Recognition of a Thermoprotei thioesterase by a nanobody

A protein surface that mixes exposed leucines with acidic and basic side chains poses two problems at once: a partner must cover the nonpolar atoms, yet leave nearby charges either paired or in water. The target here, a thioesterase from Thermoprotei, presents such a surface across its strands and adjoining loops.

Target sequence: MAMPFEARYRVYWHHTDGAGIAHFSRILAIVEQAEEDFYASKGLLHVHGRLPRREVYASFLYPLRRGDEVLVRIWADEVRRRAVRYRFEILNLTAGRKAAEGHVVAVCVDSEGGELKAVECPQEFVEAWKEA

Starting nanobody, numbered sequentially rather than by an antibody scheme: QVQLVESGGGVVQAGGSLRLSCAASGSDFSIIADAWYRQAPGNVRRLVAAIFNSDGSINYEDSVRGRFTISRDNAENTVSLQMNSLKPEDTAIYYCNVLFSGRTRRDSPFSWGQGTQVTVSS

Predicted complex (target, then binder):
């Protein structure tokens, strides 16, 4: 019924270290790029800068090398009143292997008052994640 | 479960052509892409071409761009790889694959058949 959001990327030299393999921090940046593209696809880019990450879990299963094509899949694991926990999967399409998987907890906050406080997530954000 | 049957391989002289075909059967979840991979002797399996179902875009490995054409026949539920201007370096076992989209977290989207051998003689 609900379907993961999917986005394709190419691994570039700036993702990689001197060995030509993507550093784990750059792999996490690819996950965040997919999340941003998900919000863009739903007309929700205005919420992107207001979602601090409370938790990140990642398992790295196969390398991403410069020039590889990858597919990132993200979907809701749990949609909470003030947060979403989503899962991700990165497929190395070039190699035909799963490269990484994990989850992220993003928290809805009020950043306009100068203090960072958890708040109820906007209804449109909740509905978008329920579709994923 | 999807079952994949590759066909159309064989022996051909350099400069020749072959057309590979892949029939998919079984459960049909949302499909991300249809793809061809190949594995040359002593090498790892690598993507040759893919058609992405969301927008119909096509991706080719650089070494085959302009020589190979991937296509899908939705009525026949087949994906084909037309291979022209074949070179000895194209010698490999060719595999089709169908990438799935789903909510399960443990499913592998890659499912491999037996492949079909393509041999290009000089």
């Amino acid at each position: 019924m609900a379907m993961p959001f999917e986005a394709r990327y190419r691994v570039y030299w700036h993702h990689t270290d001197g060995a030509g393999i993507a550093h784990f921090s750059r792999i996490l940046a690819i996950v965040e790029q997919a999340e941003e593209d998900f919000y863009a696809s739903k007309g929700l880019l205005h919420v992107h800068g207001r979602l601090p990450r409370r938790e990140v879990y990642a398992s790295f299963l196969y390398p991403l090398r410069r020039g590889d094509e990858v597919l990132v899949r993200i979907w809701a694991d749990e949609v909470r009143r003030r947060a979403v926990r989503y899962r991700f999967e990165i497929l190395n399409l070039t190699a035909g292997r799963k490269a990484a998987e994990g989850h992220v907890v993003a928290v809805c906050v009020d950043s306009e008052g100068g203090e960072l406080k958890a708040v109820e997530c906007p209804q449109e954000f909740v509905e978008a994640w329920k579709e994923a | 479960q999807v079952q994949l049957v590759e066909s159309g391989g064989g022996v051909v002289q350099a400069g020749g052509s072959l057309r590979l075909s892949c029939a998919a059967s079984g459960s049909d979840f949302s499909i991300i892409a249809d793809a061809w991979y190949r594995q040359a002797p002593g090498n790892v399996r690598r993507l040759v071409a893919a058609i992405f179902n969301s927008d119909g875009s096509i991706n080719y490995e650089d070494s085959v761009r302009g020589r190979f054409t991937i296509s899908r026949d939705n009525a026949e539920n087949t994906v084909s790889l037309q291979m022209n201007s074949l070179k000895p370096e194209d010698t490999a076992i060719y595999y089709c694959n169908v990438l799935f989209s789903g909510r399960t977290r443990r499913d592998s989207p890659f499912s491999w058949g037996q492949g079909t051998q393509v041999t290009v003689s000089s």

At the outset, the nanobody's framework residues Tyr37, Leu47 and Trp112 join Phe110 of CDR3 against the target segment from Leu91 to Arg97. CDR2 surrounds target Arg8, while CDR1 and CDR3 both reach target Glu6. Every structure and every effect on binding described here comes from computation, not experiment.

1. The Ser101Asn/Arg103Met variant is predicted to bind far less tightly than the starting design. In the original CDR3, Ser101 hydrogen-bonds to target Glu6, and Arg103 to the backbone of target Ala76 and Ala132. Methionine cannot replace arginine as a side-chain donor, but the variant cannot be placed reliably on the target, so the cause remains uncertain.

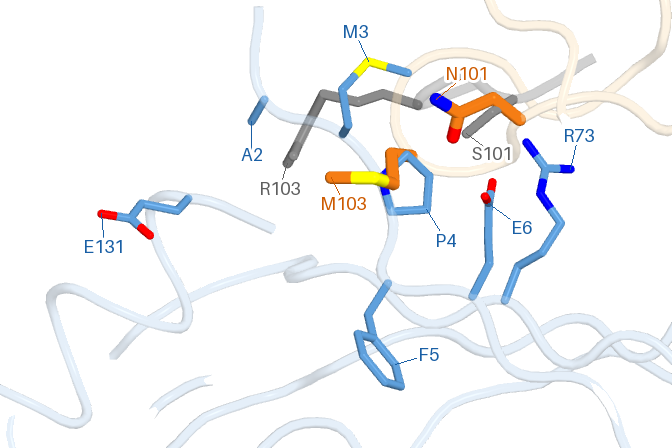
Ser101Asn/Arg103Met laid onto the earlier pose, with old side chains gray, new ones orange and target residues, including Ala2, Glu6 and Arg73, blue. Dashes in these pictures mark polar contacts in a single prediction; some don't hold up in repeat predictions, and the text doesn't count them.

2. For Ser30Arg/Ser54Asp, the computed consequence is a gain in binding. Ser30 of CDR1 only grazes target Met3, and Ser54 of CDR2 has no lasting partner. Their replacements form salt bridges, Arg30 with target Glu6 and Asp54 with target Arg8. Together these complementary charges plausibly outweigh the contacts that binder Arg103 loses with target Ala2 and Ala76. Both changes are carried forward.

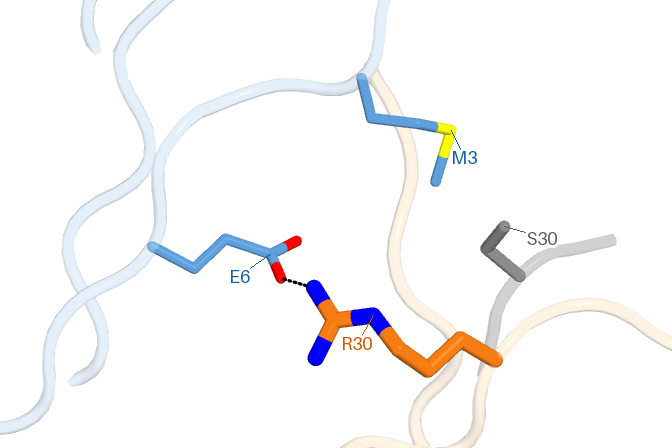
Ser30Arg beside target Met3 and Glu6.

3. The modelled verdict on Ser57Asn/Phe110Leu is detrimental relative to the best design so far. In CDR2, Asn57 fails to keep the serine's hydrogen bond to target Arg8. Leu110 still lies against target Leu91, Gly96 and Arg97, but lacks the phenyl ring's contact with Leu93. Either loss could contribute, and neither change is kept.

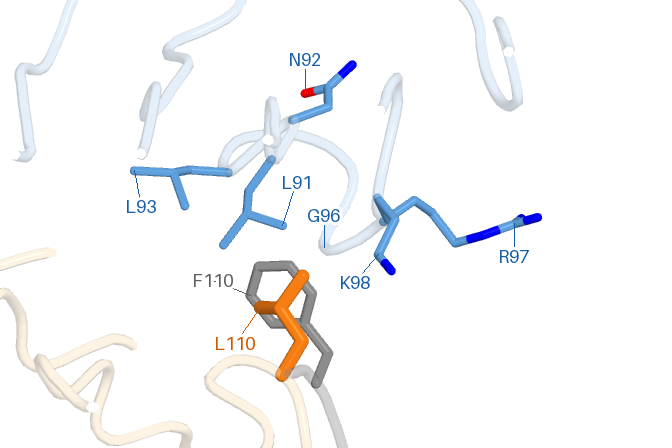
Phe110Leu with target Leu91, Leu93, Gly96 and Arg97.

4. After Ser101Thr/Arg103Ala, predicted binding moves downward. Thr101 retains a hydroxyl but not the hydrogen bond to target Glu6, perhaps because branching restricts its orientation. Ala103 gives up the arginine's packing against target Pro4 and Trp75, and the backbone of binder Phe100 loses its bond to target Arg73. The variant is set aside.

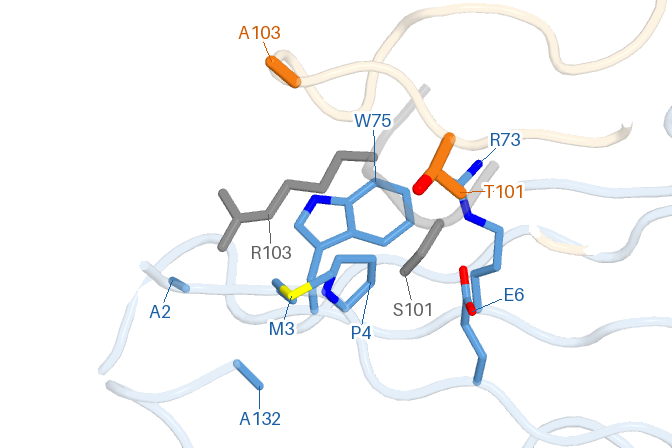
Ser101Thr/Arg103Ala near target Pro4, Glu6, Arg73 and Trp75.

5. Asp55Gln/Gly102Ile seems, in the model, to hurt binding. Neutral Gln55 forfeits a CDR2 salt bridge with target Arg8. In CDR3, the Gly102 backbone hydrogen-bonds to target Glu6 and Arg73, whereas Ile102 merely brushes the latter, possibly because its bulk holds the loop away. Both changes are dropped.

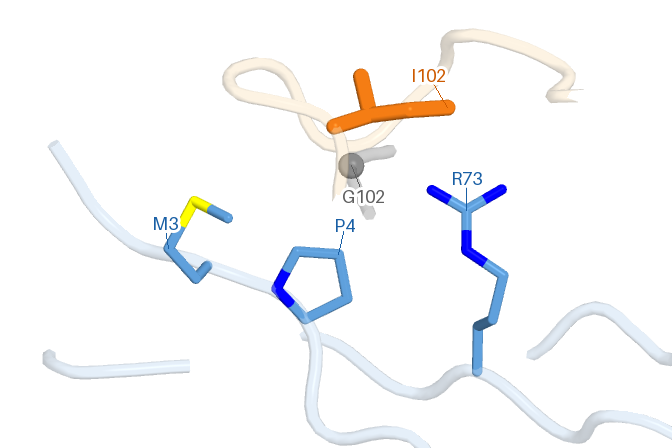
Gly102Ile with target Met3, Pro4 and Arg73.

6. The Asp54Glu/Phe110Ala variant is expected to bind far less tightly than the best design so far. Glu54 preserves the charge but loses the salt bridge with target Arg8, suggesting that side-chain length matters to this pairing. Ala110 makes none of the ring's contacts with target Leu91, Leu93, Gly96 and Arg97. The two costs cannot be separated.

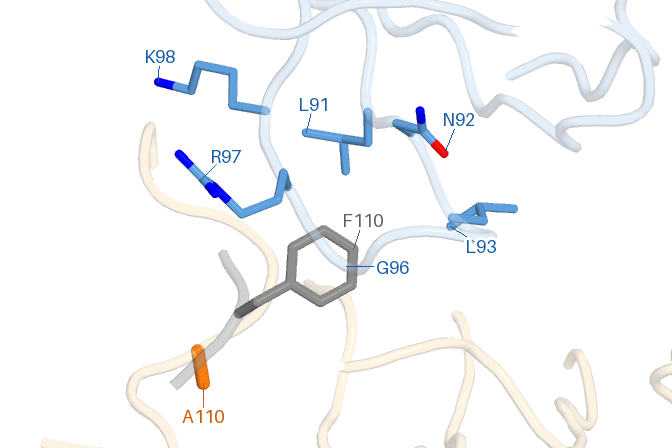
Phe110Ala opposite target Leu91, Leu93, Gly96 and Arg97.

7. Asn59Ser/Leu99Gln brings a large predicted loss in binding. Asn59 of CDR2 has only a glancing contact with target Glu69, which serine lacks. Leu99 of CDR3 rests against target Leu93, whereas Gln99 scarcely meets it. A polar amide is a poor partner for leucine and offers a likely explanation, although no variant isolates it. Neither change is retained.

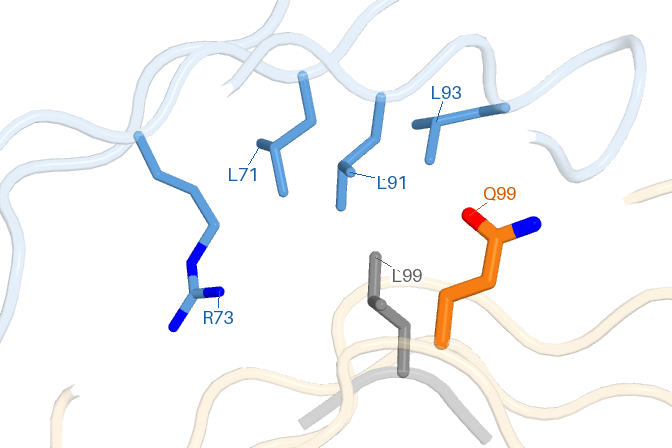
Leu99Gln among target Leu71, Arg73, Leu91 and Leu93.

8. Ser57Asp/Arg103Asn is computed to be detrimental. An acid might seem suited to target Arg8, yet Asp57 hardly reaches it and the serine's hydrogen bond disappears. Asn103 exchanges packing on target Pro4 and Trp75 for faint contact with the target's amino terminus. Binder Arg105 settles against target Trp75, apparently without compensating, and the variant is discarded.

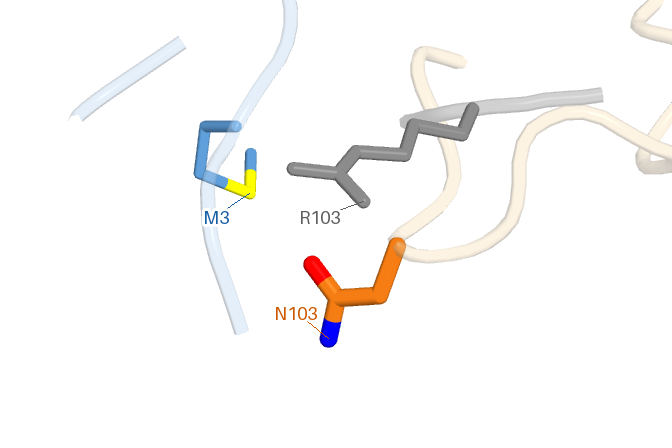
Arg103Asn near target Met3, with the old binder laid onto the new pose.

9. With Ile32Val/Phe110Asn, modelled binding falls far below that of the best design so far. Ile32 of CDR1 packs against target Glu6 and Leu71, while the shorter valine makes only marginal contacts. Polar Asn110 leaves the patch around target Leu91, and binder Ser101 loses its bond to target Glu6. Two separate regions thus appear to loosen together.

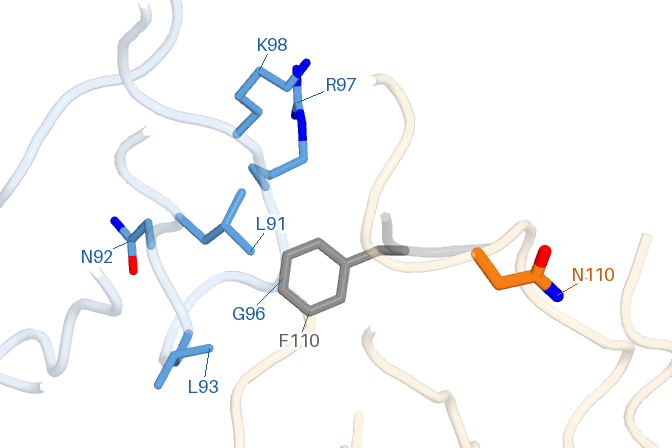
Phe110Asn with target Leu91, Leu93, Gly96 and Arg97.

10. Ile32Ala/Phe110Val appears to weaken predicted binding. Ala32 only skims target Glu6, and Val110, though nonpolar, finds no stable contact. Binder Ser101 and Pro109 also disengage from target Glu6 and Leu91, respectively. Hydrophobicity without sufficient reach seems unable to preserve the packing at position 110. The best design so far stands.

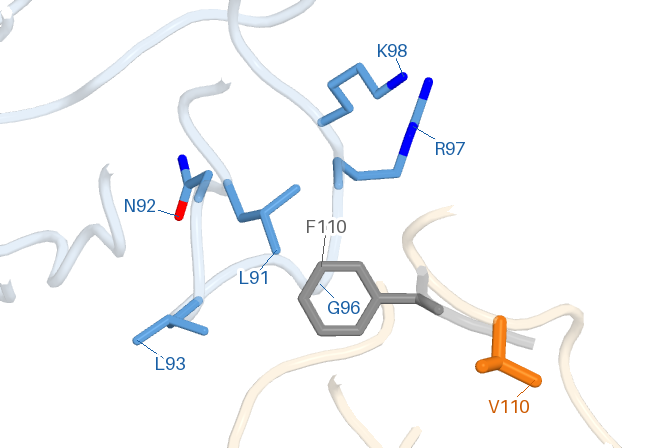
Phe110Val facing target Leu91, Leu93, Gly96 and Arg97.

11. The Phe52Asp/Ser108Trp variant is predicted to bind far more weakly than the best design so far. Phe52 of CDR2 lies against both target Arg8 and Leu93, while Ser108 of CDR3 has no persistent partner. Removing the ring or crowding the loop with an indole could each be responsible, but the variant yields no dependable bound structure to distinguish them.

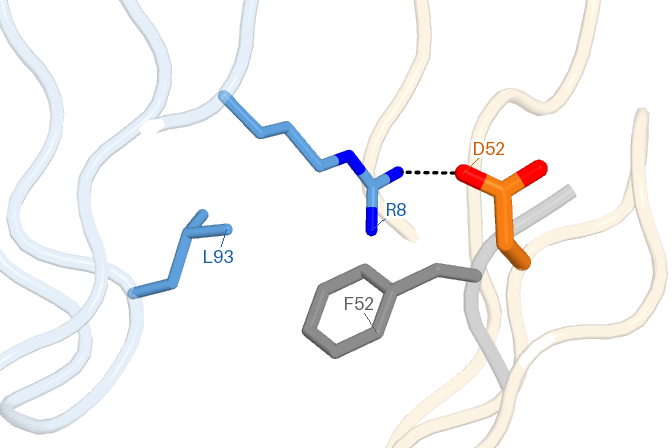
Phe52Asp beside target Arg8 and Leu93.

12. For Ser101Leu/Arg103Gln, the computed consequence is a large loss, and the variant is rejected. Leucine has no hydroxyl for target Glu6, and glutamine offers less reach than arginine toward target Pro4 and Trp75. The new pose is too uncertain to interpret. Because binder positions 101 and 103 again change together, neither can be singled out.

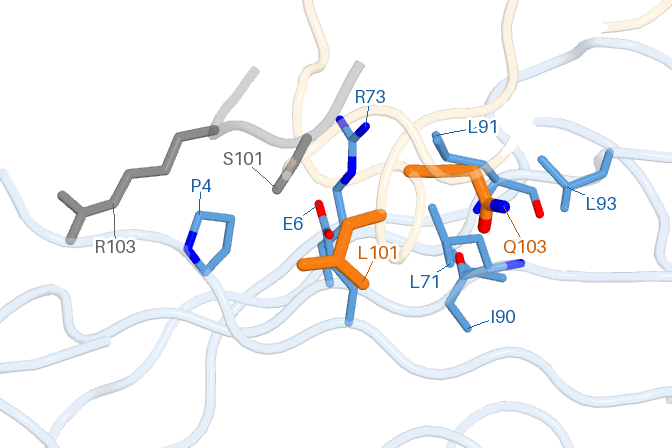
Ser101Leu/Arg103Gln laid onto the earlier pose, near target Pro4, Glu6, Leu71 and Arg73.

13. The modelled verdict on Ala33Val/Thr104Gly is beneficial. Val33 of CDR1 lightly touches target Leu93, where alanine makes no regular contact, and binder Phe52 gains packing against target Glu69. Gly104 of CDR3 surrenders the threonine's hydrogen bond and packing with target Glu89, and only grazes target Trp75. The contacts do not clearly explain the gain, though added nonpolar bulk or a more pliable loop might. Both changes are carried forward.

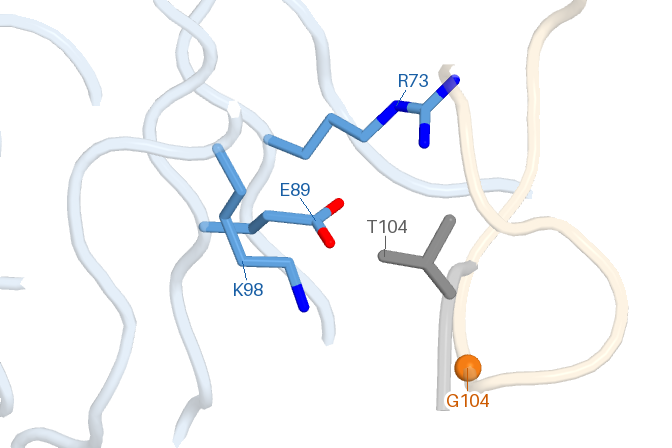
Thr104Gly with target Arg73, Glu89 and Lys98.

14. After Arg106Ser/Pro109Glu, predicted binding moves sharply upward. In CDR3, Arg106 has no steady partner, whereas Ser106 rests on target Trp75 and hydrogen-bonds through its backbone to target Arg73. Glu109 loses the proline's packing on target Leu91 and gains nothing direct. The whole pose shifts: binder Ile32 leaves target Glu6 and Leu71, while binder Arg30 and Asp54 approach the like charges of target Arg73 and Glu6. A better-seated CDR3 may outweigh these costs. Both changes are kept.

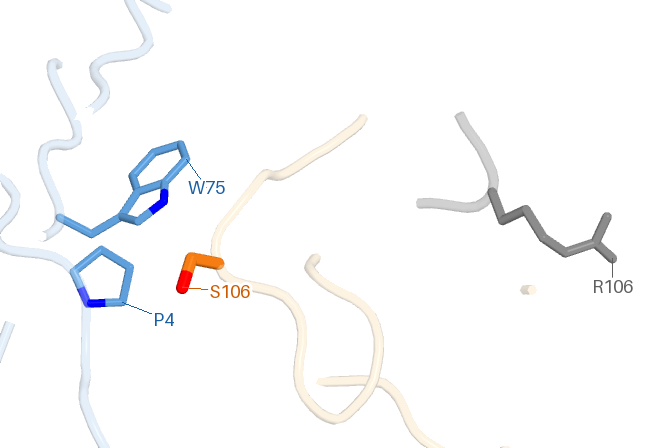
Arg106Ser near target Pro4 and Trp75, with the old binder laid onto the new pose.

15. Phe52Tyr/Ser106Arg seems about neutral for predicted binding. Tyr52 meets target Arg8 and Leu93 as phenylalanine does. Arg106 keeps the backbone bond to target Arg73 and the packing on Trp75, adding contacts with target Pro4 and Ala132, while binder Asp54 regains its salt bridge with target Arg8. These additions bring no clear benefit, and the variant is not adopted. Tolerance of the restored arginine hints that the preceding gain does not require serine, although Tyr52 could mask a cost.

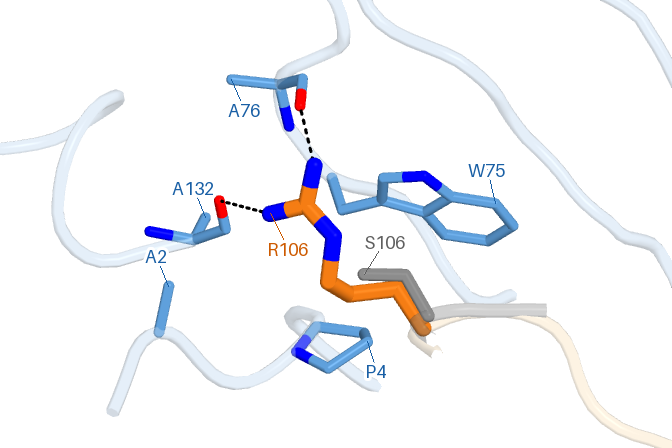
Ser106Arg with target Ala2, Pro4, Trp75, Ala76 and Ala132.

The best design overall is variant 14, carrying Ser30Arg/Ala33Val/Ser54Asp/Thr104Gly/Arg106Ser/Pro109Glu. Its interface is modelled with confidence, and it is predicted to bind far better than the starting nanobody.

Final sequence: QVQLVESGGGVVQAGGSLRLSCAASGSDFRIIVDAWYRQAPGNVRRLVAAIFNDDGSINYEDSVRGRFTISRDNAENTVSLQMNSLKPEDTAIYYCNVLFSGRGRSDSEFSWGQGTQVTVSS

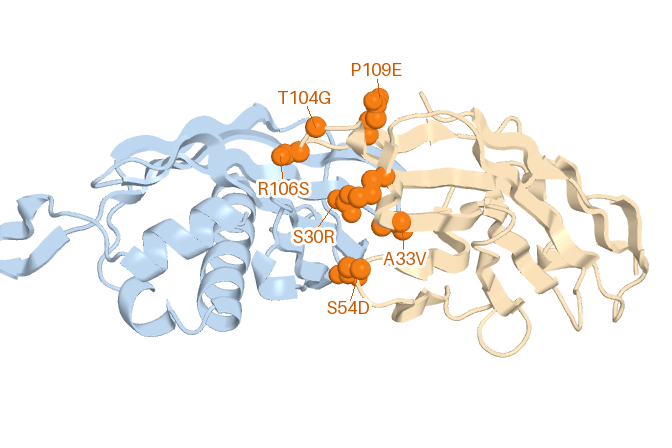
The final complex, with the target pale blue, the binder pale orange and side chains that differ from the start as orange spheres.

The predictions favor a binder that covers the target's Leu91 to Arg97 segment with large nonpolar side chains: Phe110, Leu99 and an aromatic ring at position 52. Framework Tyr37, Leu47 and Trp112, never varied here, complete this cover, the first two also hydrogen-bonding to the target backbone. Target Arg8 is best served by the carboxylate of binder Asp55 and the small hydroxyl side chain of Ser57. In the final pose, binder residues 106 and 107 lie against target Trp75, and binder Ser108 hydrogen-bonds to target Arg73, Glu89 and Lys98.

Binder Arg30 with Asp54, and Val33 with Gly104, are favored as pairs, although the first pair's salt bridges are absent from the final pose. Glu109 is favored in designs with either serine or arginine at 106. Within the limits of paired changes, the predictions argue against shrinking the nonpolar anchors or making them polar, disturbing the partners of target Arg8, enlarging binder Ser101 or Gly102, and replacing binder Arg103.